# Substitutions in a nanobody directed at a bacterial four-helix bundle protein

The target, a bacterial four-helix bundle protein, had the sequence: MTTSKYDLEDRAFNFAADVRLFCKNLTKSLINMDDIKQVIRSSGSVGANYIEANEPLGAKDFKMRLKIARKEAKESRYWLKLIKISSEIEEVNKIEELIQEATELNKILSSIINKAKD

The starting nanobody had the sequence: EVQLLESGGGLVQAGDSLRLSCAASGRTSSINTSGWFRQAPGKEREFVAAIIFILGNTYYADSVKGRFTISRDNAKNTVYLQMNSLKPEDTAIYYCAARELRNPRFIGKPNRMDYWGQGTQVTVSS

Here is the predicted structure of the unmutated complex.
């Protein structure tokens, strides 16, 4: 039974959902508000681009969509690190979970990209 | 703010089945993952099974895979652990746990759970 590409869709969904759950509880400020907006967009884009990759117009489109998803995972990690600095965070382990997951998604997508043909 | 109440534990013989229930009350909309851990005397609390809500993904420790099934009744805010083919080594206090976040990397980490039940004893005699 092969479910790995749909398992990654679910995993990307859970990542984006967790970012939203975490950000919902943050106190917004002038310092962190744009960072929060950015991570909401980028975290959702990981899964959205991976979904597009699973319905490709060709091999070039498949690899391009995966690279965009990977870029969005890297970007999400960046915004999460800034939010950690700029925000009062009561449960540090929760933002560390998100940073770790963004890192893992980047590794998984890189592996798929490296195996994909042009 | 969230209370978890286990039920269904007891004394059974090897080979028997048992179903544990974990009813959640309070601010249950904040829970997105729930699962079961167990602790035998002199051992550390160990992961048994978990379910991520909405998508329904399930995860099992290798020692229970194929014998235990986790499920959820959304209408009752209740999670179940169906335990079949019980062995004496399954003897433990079984704890229901829940967490806000959905990331499956952390479902087996006791220190990453947000809420715990009081535990229910399961004893499997030979």
């Amino acid at each position: 039974m092969t479910t790995s590409k749909y398992d990654l869709e679910d995993r990307a969904f859970n990542f984006a959902a967790d970012v939203r759950l975490f950000c919902k509880n943050l106190t917004k400020s002038l310092i962190n508000m744009d960072d929060i907006k950015q991570v909401i967009r980028s975290s959702g884009s990981v899964g959205a681009n991976y979904i597009e990759a699973n319905e490709p117009l060709g091999a070039k489109d498949f690899k391009m969509r995966l690279k965009i998803a990977r870029k969005e995972a890297k970007e999400s990690r960046y915004w999460l690190k800034l939010i950690k600095i700029s925000s009062e965070i009561e449960e540090v382990n929760k933002i560390e979970e998100l940073i770790q997951e963004a890192t893992e998604l980047n590794k998984i997508l890189s592996s798929i990209i490296n195996k994909a043909k042009d | 703010e969230v209370q978890l109440l286990e039920s269904g534990g007891g004394l059974v013989q090897a080979g028997d089945s048992l179903r544990l229930s974990c009813a959640a009350s309070g601010r249950t909309s904040s829970i997105n993952t729930s699962g079961w851990f167990r602790q035998a005397p002199g051992k550390e609390r160990e992961f048994v099974a978990a379910i991520i809500f909405i998508l329904g993904n399930t995860y099992y420790a290798d020692s229970v895979k194929g014998r235990f099934t986790i499920s959820r009744d959304n209408a009752k805010n209740t999670v179940y652990l169906q335990m079949n083919s019980l062995k004496p080594e399954d003897t433990a206090i079984y704890y229901c746990a829940a967490r806000e976040l959905r990331n499956p990397r952390f479902i087996g980490k006791p220190n990453r759970m947000d809420y715990w039940g009081q535990g229910t004893q399961v004893t499997v005699s030979s």

The site lay across two helical stretches of the target, one bearing F13, N14, A17 and D18, the other K94, E97 and E101. The nanobody approached it mainly through CDR3, with help from CDR2. Residues are numbered sequentially along each chain, not by an antibody scheme. All structures and binding outcomes were computational predictions, and none was measured. Each round was compared with its parent, the best design up to that point.

## Round 1

I52N+E100H altered CDR2's I52, which grazed target N14, and CDR3's E100, which formed a salt bridge with target K94. The variant was predicted to bind much more weakly. It had no reliable pose, so neither substitution could be singled out.

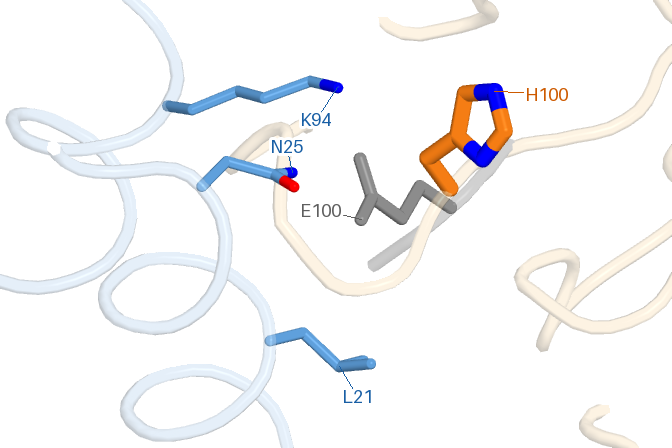
E100H is overlaid on the parent's pose near target L21, N25 and K94, with the old side chain gray, the new one orange and target residues blue. Here and below, any dashes link polar atoms that lie close in one sampled model; the text follows the consensus of the predictions, so the two can differ.

## Round 2

N103Q lengthened a CDR3 residue that made a backbone hydrogen bond with target D18 and packed against target E101. Predicted binding was much weaker. No dependable pose emerged to explain the cost of one extra methylene.

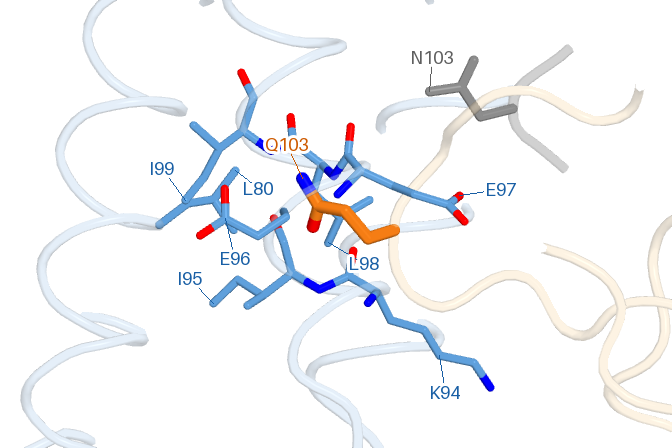
N103Q is overlaid on the parent's pose, with target residues including K94, E97 and L98.

## Round 3

R102I replaced a CDR3 arginine that lay against target N14, A17 and D18, with a backbone hydrogen bond to D18. This design was predicted to bind more tightly and became the parent.

I102 kept that bond and packed on target A17 and L21, a nonpolar patch that probably suited a branched hydrocarbon better than a charged chain. The pose shifted, bringing binder N32 onto L21, while CDR2 let go of target D10 and binder N103 left target E101.

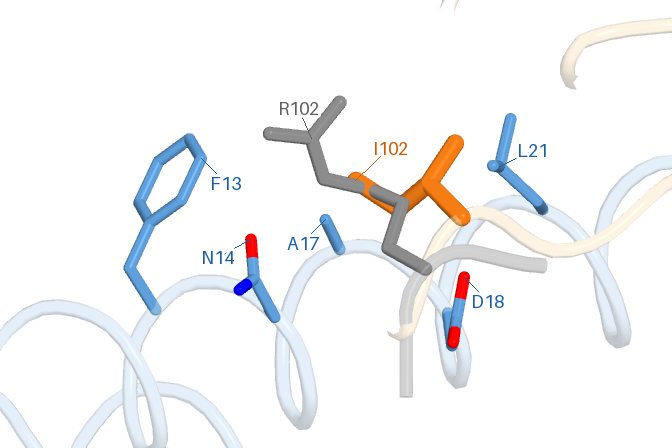
R102I is shown with target F13, N14, A17, D18 and L21.

## Round 4

N103S shortened the binder residue that made a backbone hydrogen bond with target D18. The prediction was for weaker binding. The bond survived and binder R112 gained packing on target E97, so the contacts did not explain the decline.

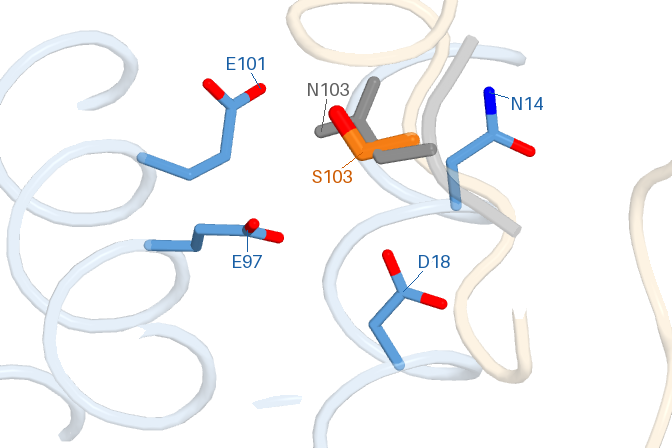
N103S is shown with target N14, D18, E97 and E101.

## Round 5

L101Q+I102R+R112K+D114G was confined to CDR3. L101 had packed on target D18 and K94, and I102 on A17 and L21, while R112 and D114 formed salt bridges with target E97 and K94, respectively. The combination was predicted to bind much more weakly and could not be placed with confidence. Removing nonpolar side chains and a charge partner together may have been too disruptive.

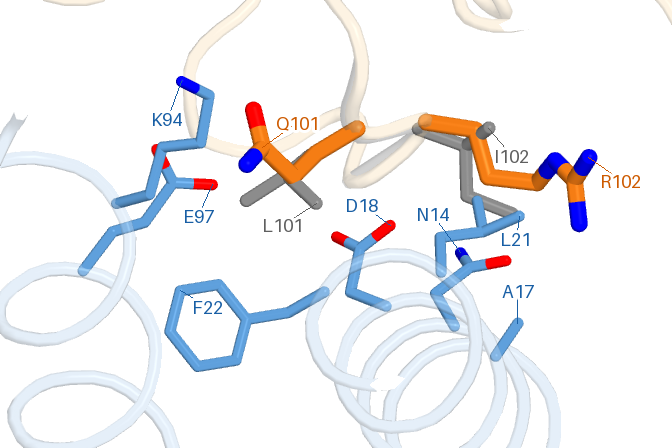
I102R and L101Q are overlaid on the parent's pose near target A17, D18, L21 and K94.

## Round 6

P104Q replaced a CDR3 proline that only brushed target N14. Binding was predicted to weaken. Q104 had little contact with target R11 and N14, and the pose shifted: CDR2 gained contacts with target D10 and F13, but binder I102 left A17. Proline restricts the backbone and may have helped hold the loop in place.

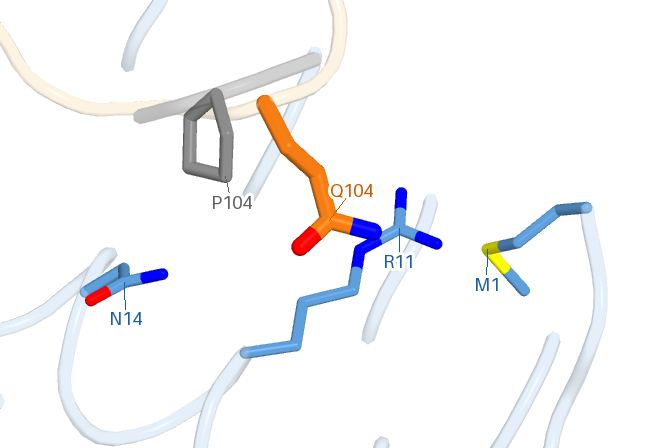
P104Q is shown with target M1, R11 and N14.

## Round 7

S30R+E100N changed CDR1's S30, which grazed target N25, and CDR3's E100, which by then hydrogen-bonded to N25 and packed on target K94. The pair was predicted to bind more tightly and was carried forward.

R30 packed on N25 and formed a salt bridge with E90 in a target loop. N100 hydrogen-bonded to the backbone of target L21, and binder L101 reached target F22. A more positive binder plausibly suited this acidic edge of the site, although the substitutions were not tested separately.

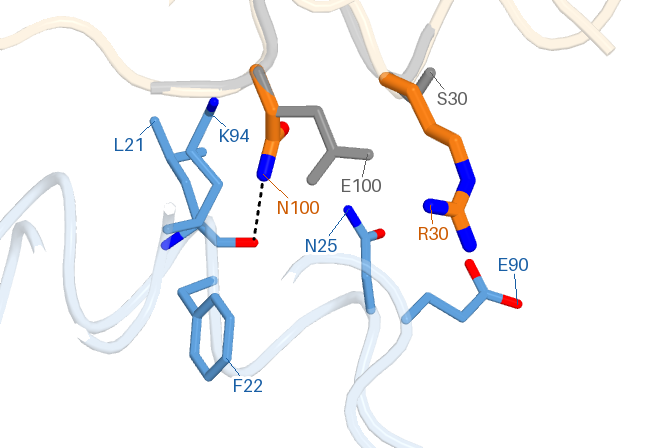
E100N and S30R are shown with target L21, F22, N25, E90 and K94.

## Round 8

L55F+N103Q enlarged CDR2's L55, which rested on target F13, and CDR3's N103, with its backbone bond to target D18. Predicted binding was about the same, and the parent was retained.

Both contacts persisted, and Q103 added a hydrogen bond to target E101. Gains elsewhere were perhaps offset by binder N100 losing target L21 and binder L101 losing F22. The contrast with round 2 suggested that the cost of glutamine depended on the surrounding sequence.

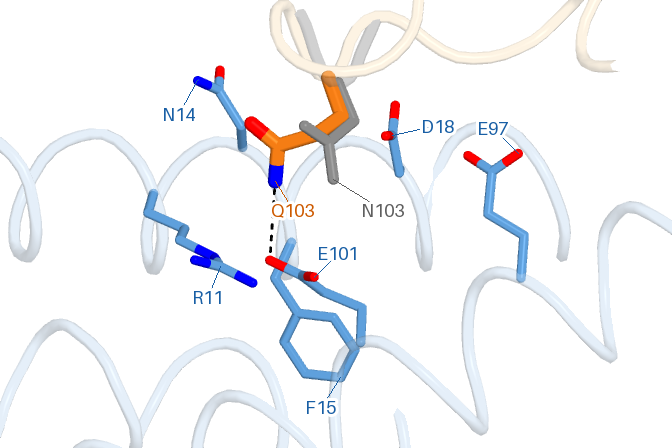
N103Q is shown with target residues including N14, D18 and E101.

## Round 9

R112K exchanged a CDR3 arginine that had a salt bridge with target E97 and a backbone hydrogen bond with target K94. The variant was predicted to bind about as well as the parent and was not kept. K112 retained only the backbone bond, while binder R27 gained a salt bridge with target E90. The bridge from position 112 thus appeared dispensable.

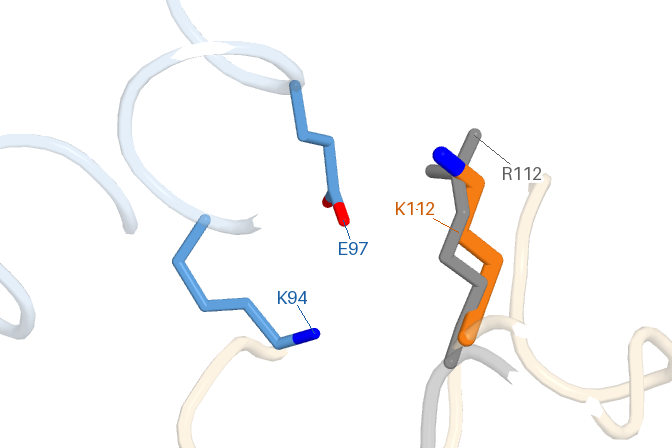
R112K is shown with target K94 and E97.

## Round 10

R99K+P104Q altered CDR3's R99, which paired with target E97 despite lying near the positive K94, and P104, which packed on target N14. Much weaker binding was predicted.

K99 made no stable contact. Q104 touched target R11 and hydrogen-bonded to N14, but the binder lost contacts with target L21, F22 and N25. Since P104Q had already been unfavorable alone, the lost salt bridge was probably only part of the cause.

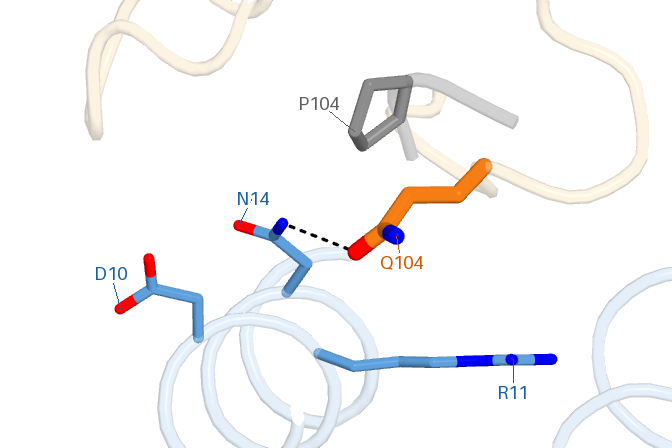
P104Q is shown with target D10, R11 and N14.

## Round 11

N100W+L101F+F106Y+R112K again concerned CDR3. N100 had bonded to the backbone of target L21, and L101 had packed on target D18, F22 and K94. F106 and R112 both contacted target E97, and R112 also bonded to K94. The design was predicted to bind more tightly and became the parent.

W100 spread over target F22, N25, E91 and K94, while F101 extended the leucine's contacts to E97 and L98. Y106 stayed on E97, K112 had no steady partner, and binder R27 paired with target E90. The larger rings probably filled the space between the helices, covering nonpolar residues and the hydrocarbon stem of K94, though no substitution could be credited alone.

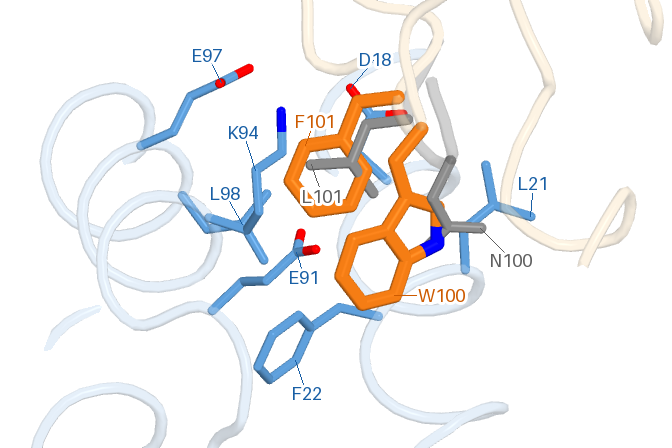
L101F and N100W are shown with target D18, L21, F22, E91, K94, E97 and L98.

## Round 12

N32L+L55S changed CDR1's N32, which packed on target L21, and CDR2's L55, which packed on target F13. The pair was predicted to bind more weakly. L32 stayed on L21, whereas S55 lost F13. Uncovering that aromatic ring was a plausible cause, consistent with the tolerance of phenylalanine in round 8.

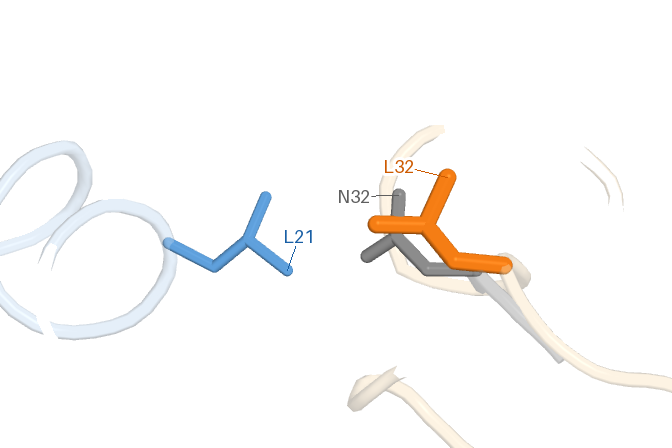
N32L is shown with target L21.

## Round 13

R30G+R99Y+I102A+P104H replaced the binder's R30, paired with target E90 and E91, and R99, paired with E97. It also replaced I102, packed on target N14 and A17, and P104, which grazed N14. Predicted binding fell sharply.

Those salt bridges disappeared, although Y99 hydrogen-bonded to E97. A102 no longer reached A17, H104 met target R11, and in the shifted pose binder W100 left target F22. Renewed CDR2 contacts with target D10 and F13 apparently could not compensate.

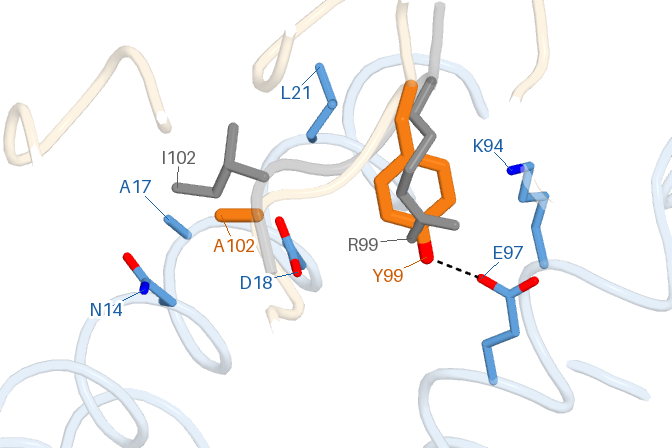
I102A and R99Y are shown with target N14, A17, D18, L21, K94 and E97.

## Round 14

R27K+I54L altered CDR1's R27, which formed a salt bridge with target E90, and CDR2's I54, which brushed target L21. Predicted binding was essentially unchanged, and the parent stood. K27 only grazed E90, and L54 only grazed target A17. The bridge may have mattered little with binder R30 nearby, or a new hydrogen bond from binder S29 to target N25 may have offset its loss.

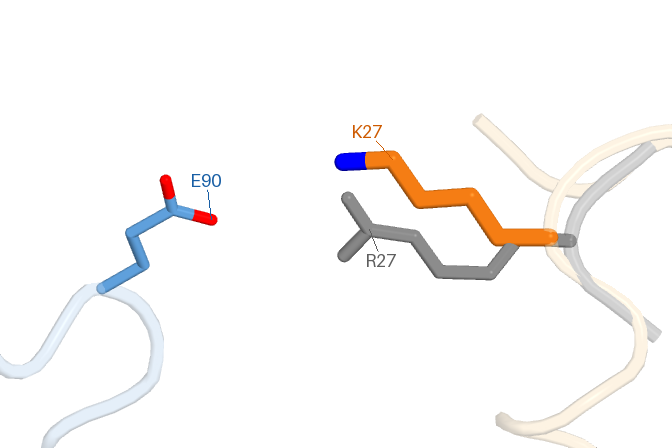
R27K is shown with target E90.

## Round 15

R99K+W100S changed the CDR3 arginine paired with target E97 and the tryptophan covering target F22, N25, E91 and K94. The variant was predicted to bind much more weakly. Lysine again found no lasting partner, and S100 made only glancing contact with target L21 and K94. Both the lost charge pair and the lost packing probably contributed.

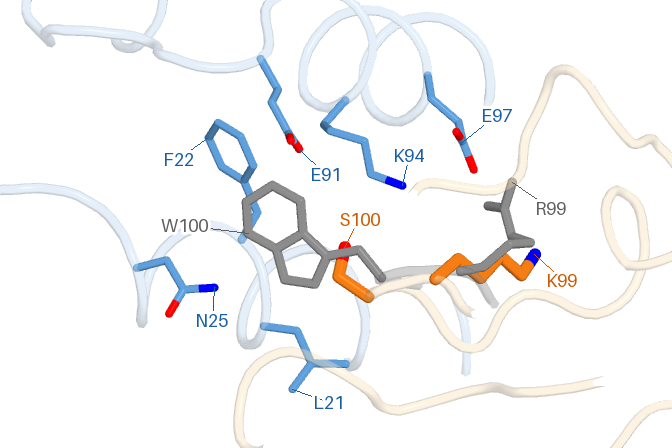
W100S and R99K are shown with target L21, F22, N25, E91, K94 and E97.

## Round 16

W100Q+F101L+I102L+R105N removed the CDR3 rings around target F22 and K94, the isoleucine on target N14 and A17, and an arginine lying against the like-charged target R11. A large loss of binding was predicted.

Q100 bonded to the backbone of target L21, and binder L101 kept only D18 and K94, leaving F22 uncovered. L102 packed on D18 and L21, and N105 scarcely reached R11. Any relief of charge repulsion seemed outweighed by lost aromatic packing.

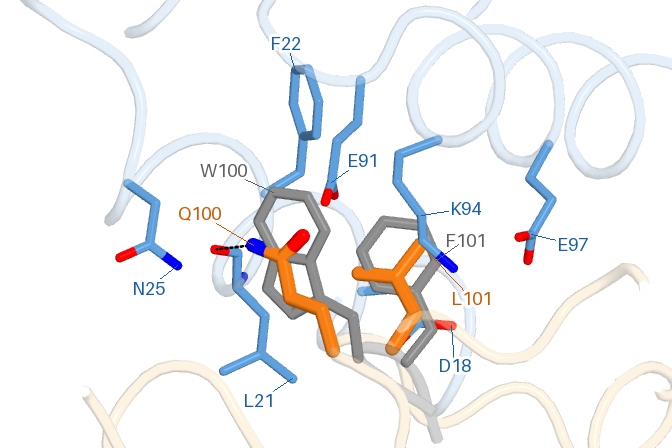
F101L and W100Q are shown with target D18, L21, F22, N25, E91, K94 and E97.

## Round 17

Y106A removed a CDR3 ring that packed on target E97. This was predicted to weaken binding. A106 made no stable contact, and binder D114 lost its packing on target K94, suggesting that the ring both covered E97 and supported the loop.

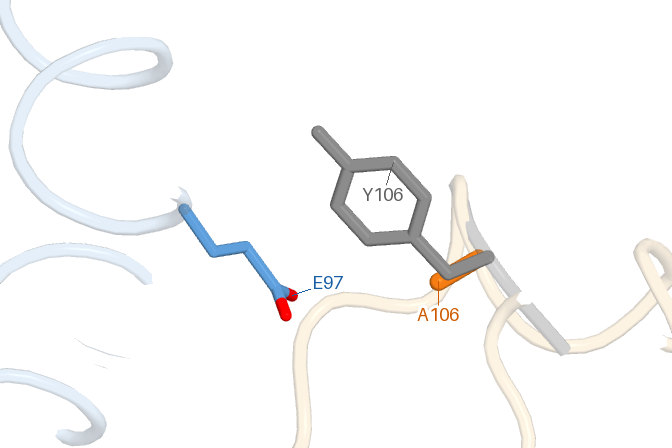
Y106A is shown with target E97.

## The resulting design and the preferences of the site

The best design came from round 11 and carried S30R+E100W+L101F+R102I+F106Y+R112K relative to the start. It had a confidently modelled interface and was predicted to bind much more tightly than the starting nanobody.

Its sequence was: EVQLLESGGGLVQAGDSLRLSCAASGRTSRINTSGWFRQAPGKEREFVAAIIFILGNTYYADSVKGRFTISRDNAKNTVYLQMNSLKPEDTAIYYCAARWFINPRYIGKPNKMDYWGQGTQVTVSS

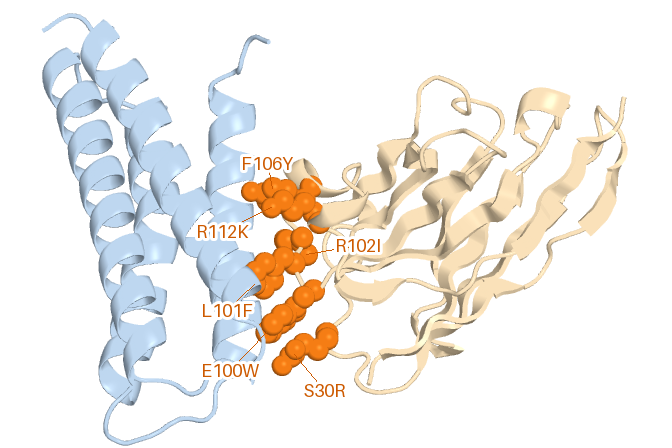
The final complex is shown with the target pale blue, the binder pale orange and side chains that differ from the start as orange spheres.

The predictions favored an interface centered on CDR3, with large aromatics at binder positions 100 and 101 over target F22, K94 and L98. They also favored isoleucine over arginine at 102, beside target A17, and a ring at 106 against target E97. Backbone hydrogen bonds from positions 102 and 103 to target D18 persisted in the final design.

Around this core, the better models placed binder R30 by target E90 and E91, R99 by E97, D114 by K94, and a nonpolar residue at 55 on F13. These preferences, like those at 100 and 101, rested on combined substitutions. Lysine was tolerated at binder positions 27 and 112.

The predictions argued against shrinking the aromatic or nonpolar side chains, substituting lysine for R99 or replacing P104. Asparagine remained the safest choice at 103. Designs that regained contact with target D10 while loosening the packing around A17 or F22 consistently fared worse in the models.